# Fitting an antibody to an aromatic patch on a Perkinsus protein

Tryptophan and histidine pose a double problem for a binder: their rings offer broad surfaces to cover, yet also carry nitrogens that seek hydrogen-bond partners. Both occur, along with phenylalanine and several polar residues, at this largely helical site on the immunoglobulin super DCC subclass member from Perkinsus olseni.

Target sequence: MQMRFFANFFLMTLLVVVDGTCSEAEKEKITGKLFPNFLYKCSLAAKLDTSAIAPCLEGPCQISSKCANCFNDFGACASKNCGWLCFWHGTLSSTCKDCVANACNAPLLRCTGLTKPLSAPTAEGDRCI

Starting antibody Fv: VH: QVQLQESGPGLVKPSETLSLTCTVSGFSVSSYLLHWVRQAPGKGLEWLGVIFPNGQTYYNTPFTSRLTISVDTSKNQFSLKLSSVTAADTAVYYCARSYLSGPLHWGQGTLVTVSS VL: EIVLTQSPDFQSVTPKEKVTITCRASQSVRNFLHWYQQKPDQSPKLLIKHATTLESGIPSRFSGSGSGTDFTLTINSLEAEDAATYYCQQVLQPPITFGQGTKLEIK

Every structure and binding outcome here is computed, and none has been measured. Antibody residues carry H: for the heavy chain or L: for the light chain, while target residues have no prefix. Numbering is sequential along each chain and follows no antibody scheme. Each mutant is made from the baseline, the best design up to that point, and compared with it.

## 1. L:P94S

With L:P94S in CDR-L3, the antibody is a poorer predicted binder. The proline ring rests against Trp88, whereas the serine mutant cannot be placed reliably on the target. Loss of nonpolar cover is a plausible cause, though there are no dependable new contacts to confirm it.

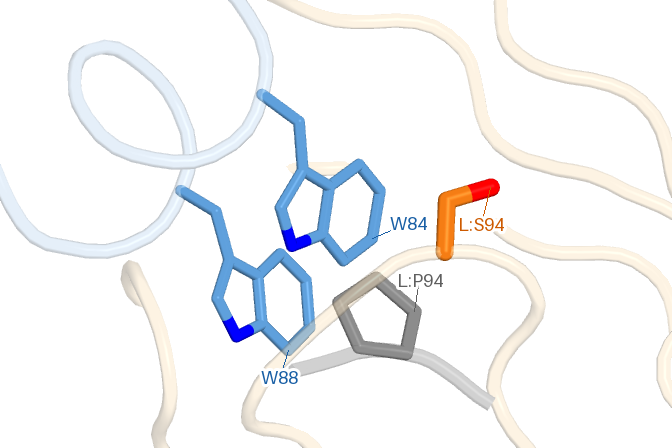
L:P94S near Trp84 and Trp88, with the old side chain in gray, the new one in orange and target residues in blue. Each close-up shows one of several predicted models, with close polar atoms joined by dashes; a bond that most other predictions lack is treated as absent in the text.

## 2. L:L92Q

The CDR-L3 swap L:L92Q gives a poorer predicted binder. L:Leu92 makes a backbone hydrogen bond to His89, and with glutamine the position of the antibody becomes uncertain. Glutamine has the same backbone atoms, so that bond alone does not explain the preference for leucine.

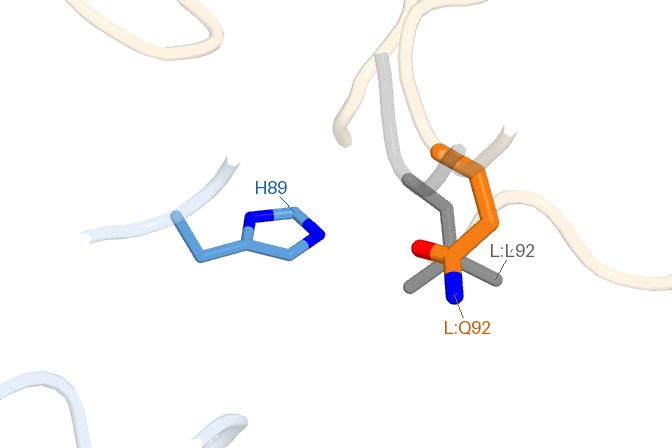
L:L92Q shown with the target's His89.

## 3. L:R30G

Predicted binding is about the same after L:R30G in CDR-L1. Arginine hydrogen-bonds to Thr95, while glycine has no lasting contact with the target. The bond appears to be worth little, perhaps because water can replace it. The baseline keeps arginine.

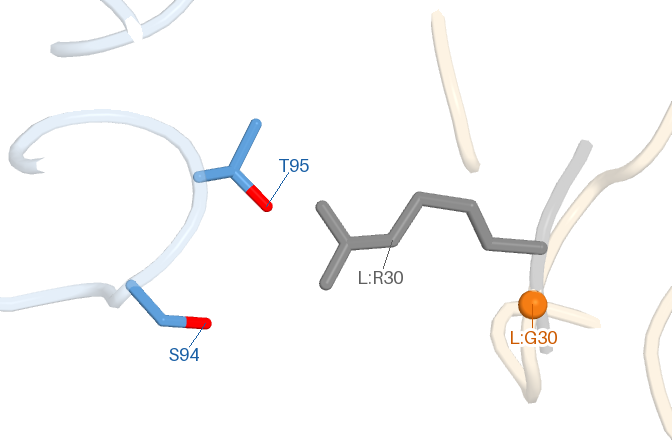
L:R30G beside target residues Ser94 and Thr95.

## 4. H:L33F

H:L33F, in CDR-H1, makes a better predicted binder and is carried forward. Leucine reaches only Trp88, but phenylalanine lies against both Phe87 and Trp88. On the other chain, L:Pro94 gains contact with Trp84. The larger, flat ring probably fills out the surface facing the target's aromatic cluster.

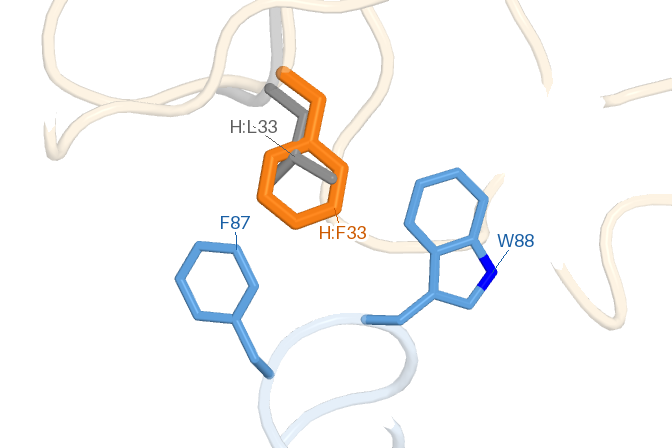
H:L33F with the target's Phe87 and Trp88.

## 5. H:F33Y

The H:F33Y mutant is a far poorer predicted binder. Phenylalanine's contacts with Phe87 and Trp88 give way to a complex with no trustworthy arrangement. Tyrosine adds only a hydroxyl, which suggests that the ring tip has either no spare room or no partner for a polar group.

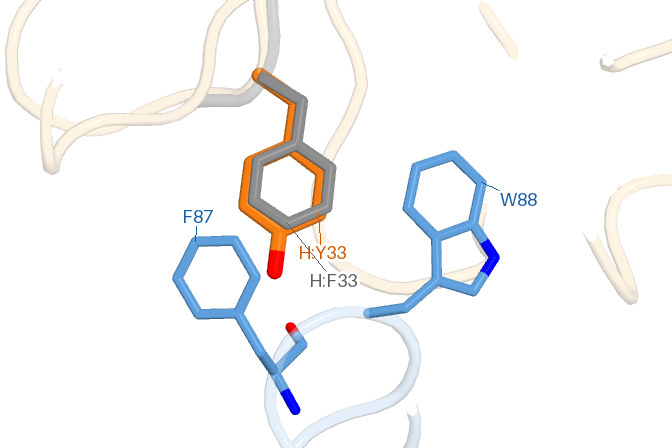
H:F33Y laid onto the earlier design's pose, with target residues Phe87 and Trp88.

## 6. L:F32Y

L:F32Y in CDR-L1 yields a better predicted binder, which becomes the baseline. The ring stays against His89 and now also meets Thr95, forming a hydrogen bond with it. Nearby, L:Arg30 settles against Thr95 and gains a salt bridge to Asp98. Here the added hydroxyl seems to suit its surroundings, because the target offers a polar partner.

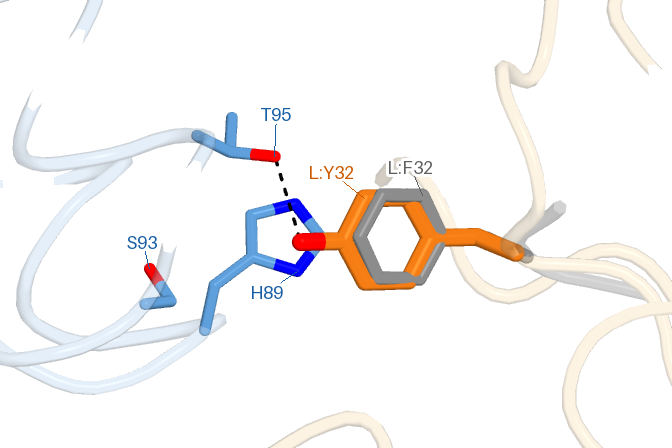
L:F32Y among target residues His89, Ser93 and Thr95.

## 7. H:F33Y

Repeated with L:Tyr32 in place, H:F33Y is again a much poorer predicted binder. Phenylalanine covers Phe87 and Trp88, while the tyrosine mutant finds no reliable placement. The added light-chain contacts evidently cannot make up for a hydroxyl at this position.

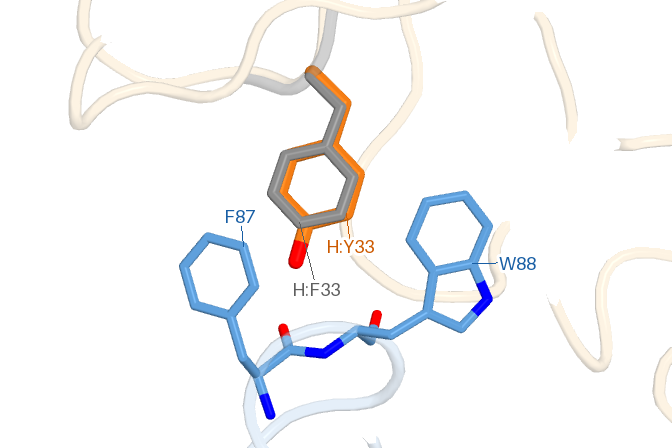
H:F33Y superimposed on the earlier design's pose beside the target's Phe87 and Trp88.

## 8. L:V91L

L:V91L in CDR-L3 produces a far poorer predicted binder. Valine and leucine both make a backbone hydrogen bond to Trp88, so the contacts leave the drop unexplained. One possibility is that the longer side chain, branching farther from the backbone, fits badly within the antibody itself.

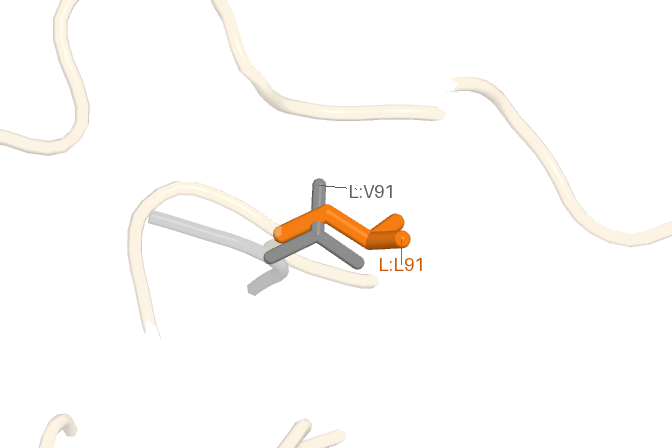
L:V91L, with no target residue close enough to be drawn.

## 9. L:P94S

On the present baseline, L:P94S is a much poorer predicted binder. Proline spans Trp84 and Trp88, but serine retains only Trp84. The heavy chain's contacts also shift: H:His35 meets Trp88, H:Gln56 meets Phe87, and H:Tyr58 hydrogen-bonds to the Trp84 backbone. Meanwhile H:Leu100 and H:Ser101 lose their hold on His89, including the serine's hydrogen bond. The gains apparently fail to offset these losses.

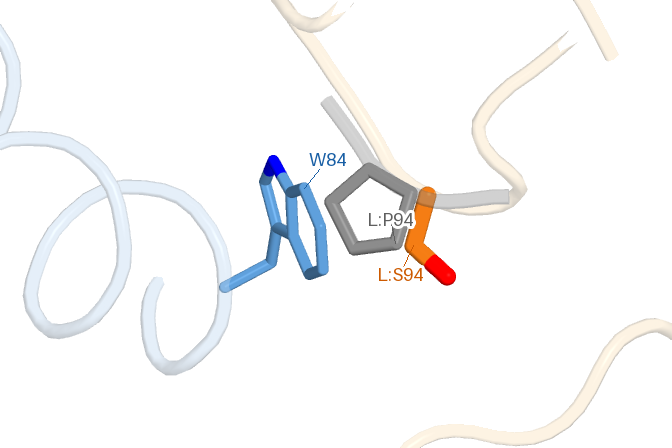
L:P94S near the target's Trp84, with the old binder laid onto the new pose.

## 10. L:P94M

The L:P94M swap leaves a poorer predicted binder. Methionine keeps proline's contact with Trp88 but gives up Trp84, and a baseline backbone hydrogen bond between L:Leu92 and Trp88 disappears. Nonpolar character alone seems insufficient, and proline's compact ring may also help shape the loop.

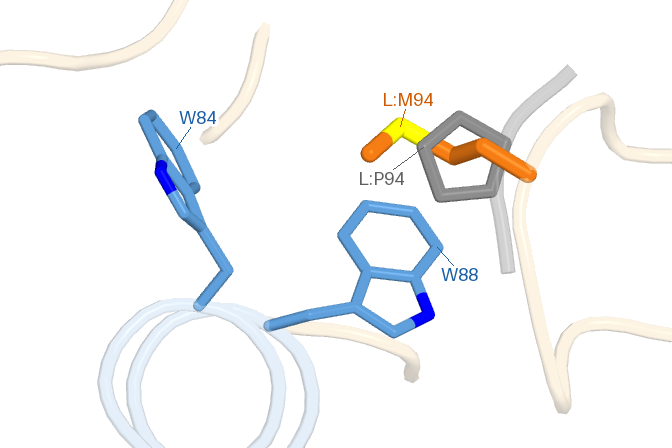
L:P94M alongside target residues Trp84 and Trp88.

## 11. L:V91T

With L:V91T the antibody is a better predicted binder, and the swap joins the baseline. The backbone hydrogen bond to Trp88 persists, and L:Tyr32 gains a hydrogen bond to His89. Unlike leucine, threonine preserves valine's size and branching. Its hydroxyl may help indirectly, by adjusting how neighbouring side chains sit.

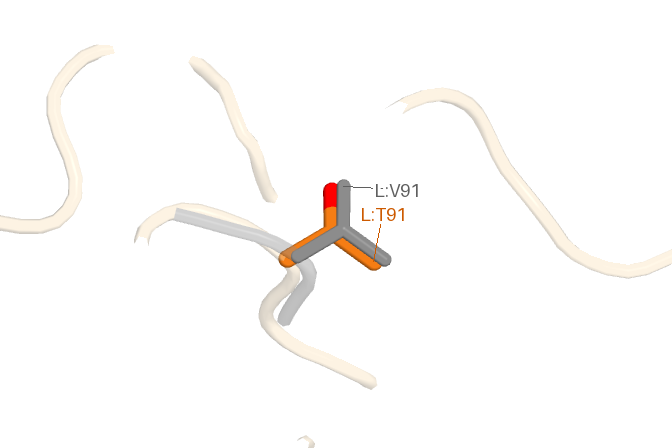
L:V91T, with no target residue near enough to appear.

## 12. L:P94S

Alongside L:Thr91, L:P94S remains a far poorer predicted binder. Where proline sits snugly against Trp84 and Trp88, serine only grazes them. Serine has now fallen short on three baselines, which points to a need for proline's shape that the other swaps do not remove.

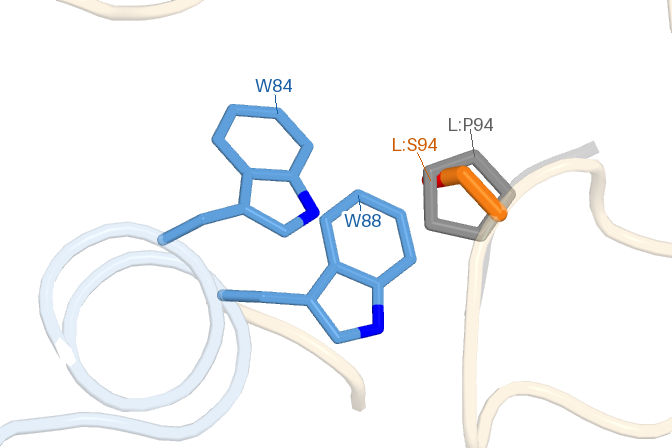
L:P94S with the target's Trp84 and Trp88.

## 13. L:R30L

The L:R30L mutant is neither a better nor a poorer predicted binder. Arginine lies against Thr95, hydrogen-bonds to it and pairs with Asp98, whereas leucine merely brushes Thr95. As with glycine earlier, little seems to depend on this side chain, even though it now forms a salt bridge. Arginine stays.

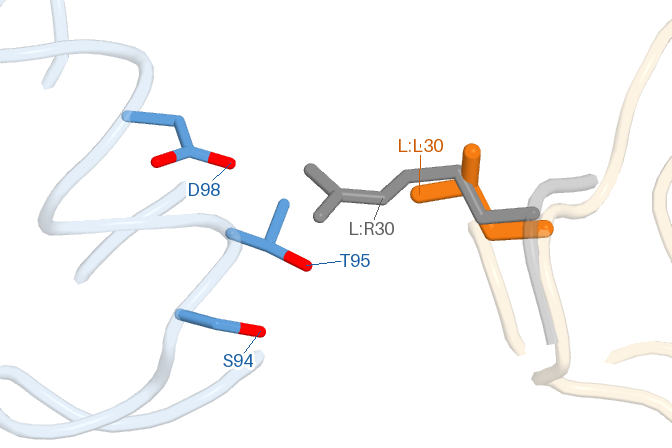
L:R30L near target residues Ser94, Thr95 and Asp98.

## 14. H:S101G

In CDR-H3, H:S101G makes a poorer predicted binder. Glycine preserves the main-chain hydrogen bond with Trp88, but loses serine's close fit against Trp88 and His89 and its hydrogen bond to His89. The bonds from L:Tyr32 to His89 and from L:Leu92 to Trp88 also vanish. This small side chain may therefore support a network that spans both chains.

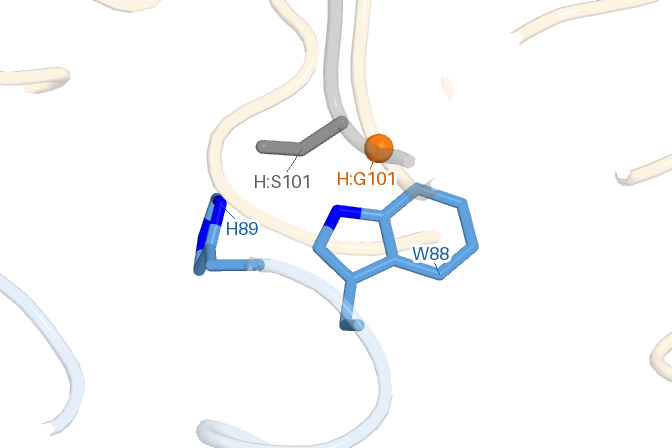
H:S101G beside the target's Trp88 and His89.

## 15. H:L100Y

H:L100Y in CDR-H3 leaves predicted binding essentially level. Leucine covers His89 and Gly90, and tyrosine extends that cover to Trp88. The contacts do not reveal why the extra reach brings no benefit, and the baseline retains leucine.

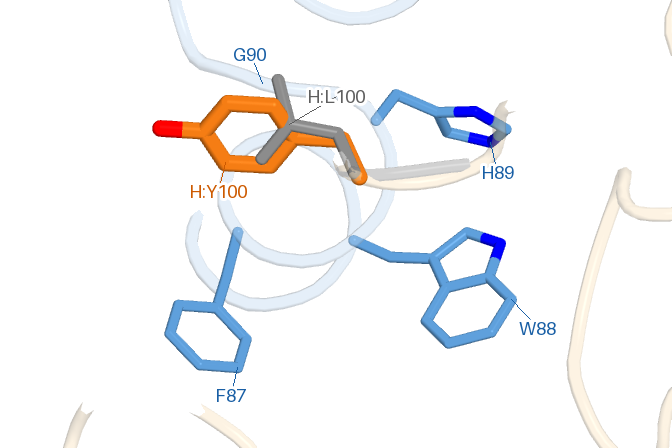
H:L100Y with target residues Phe87, Trp88, His89 and Gly90, the old binder laid onto the new pose.

## 16. L:P94D

L:P94D gives a much poorer predicted binder. Aspartate touches Trp84 and hydrogen-bonds to it, but lacks proline's contact with Trp88. The hydrogen bonds linking L:Tyr32 to His89 and L:Leu92 to Trp88 are lost too. A carboxylate is costly to remove from water, which probably compounds the loss of the proline ring.

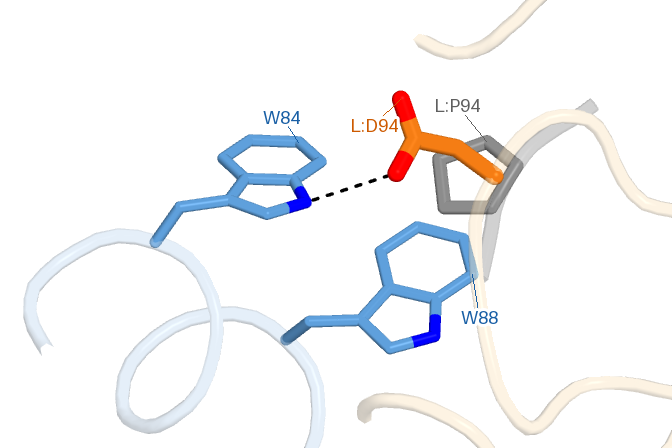
L:P94D next to the target's Trp84 and Trp88.

## 17. H:N54M

After H:N54M in CDR-H2, the antibody is a comparable predicted binder. Asparagine only skims Phe87, and methionine makes no consistent contact. The position appears peripheral, and the swap is not kept.

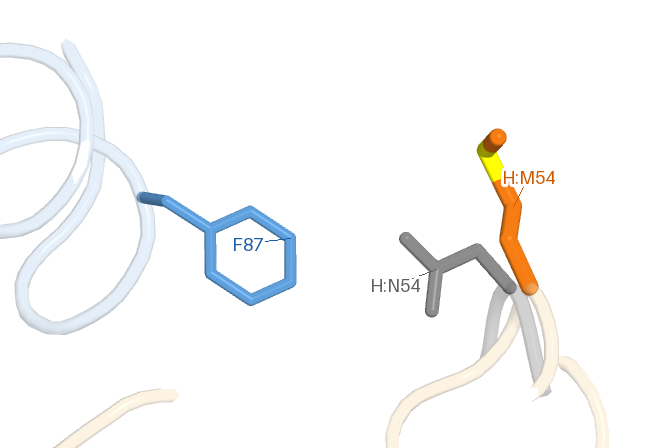
H:N54M shown with target residue Phe87.

## The resulting design

The best design is mutant 11, which combines H:L33F, L:F32Y and L:V91T. It is a far better predicted binder than the starting antibody, and its interface is modelled with confidence.

Final sequence: VH: QVQLQESGPGLVKPSETLSLTCTVSGFSVSSYFLHWVRQAPGKGLEWLGVIFPNGQTYYNTPFTSRLTISVDTSKNQFSLKLSSVTAADTAVYYCARSYLSGPLHWGQGTLVTVSS VL: EIVLTQSPDFQSVTPKEKVTITCRASQSVRNYLHWYQQKPDQSPKLLIKHATTLESGIPSRFSGSGSGTDFTLTINSLEAEDAATYYCQQTLQPPITFGQGTKLEIK

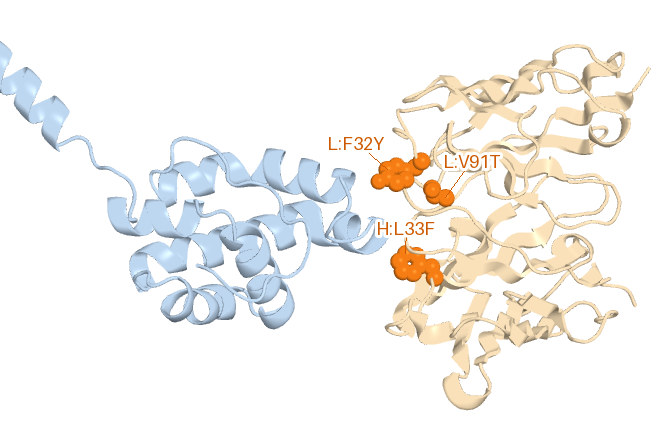
The whole final complex, with the target in pale blue, the binder in pale orange and side chains that differ from the start as orange spheres.

## What this target wants from a binder

The predictions favor close nonpolar cover over Trp84, Phe87 and Trp88. Phenylalanine suits H:33 better than leucine or tyrosine, and proline at L:94 outperforms serine, methionine and aspartate. H:Phe52, H:Tyr58 and L:Ile96 complete this surface, although no mutant tests them.

Around His89 and Thr95, the predictions favor well-placed hydroxyls: tyrosine at L:32 and serine at H:101. In CDR-L3, where backbone hydrogen bonds engage Trp88 and His89, side chains still matter. Small, branched threonine is preferred at L:91, and leucine over glutamine at L:92.

L:30, H:54 and H:100 tolerate the swaps tried, with no predicted gain. The changes to avoid most are a ring hydroxyl at H:33, leucine's extra bulk at L:91, and a small polar or acidic residue in place of L:Pro94.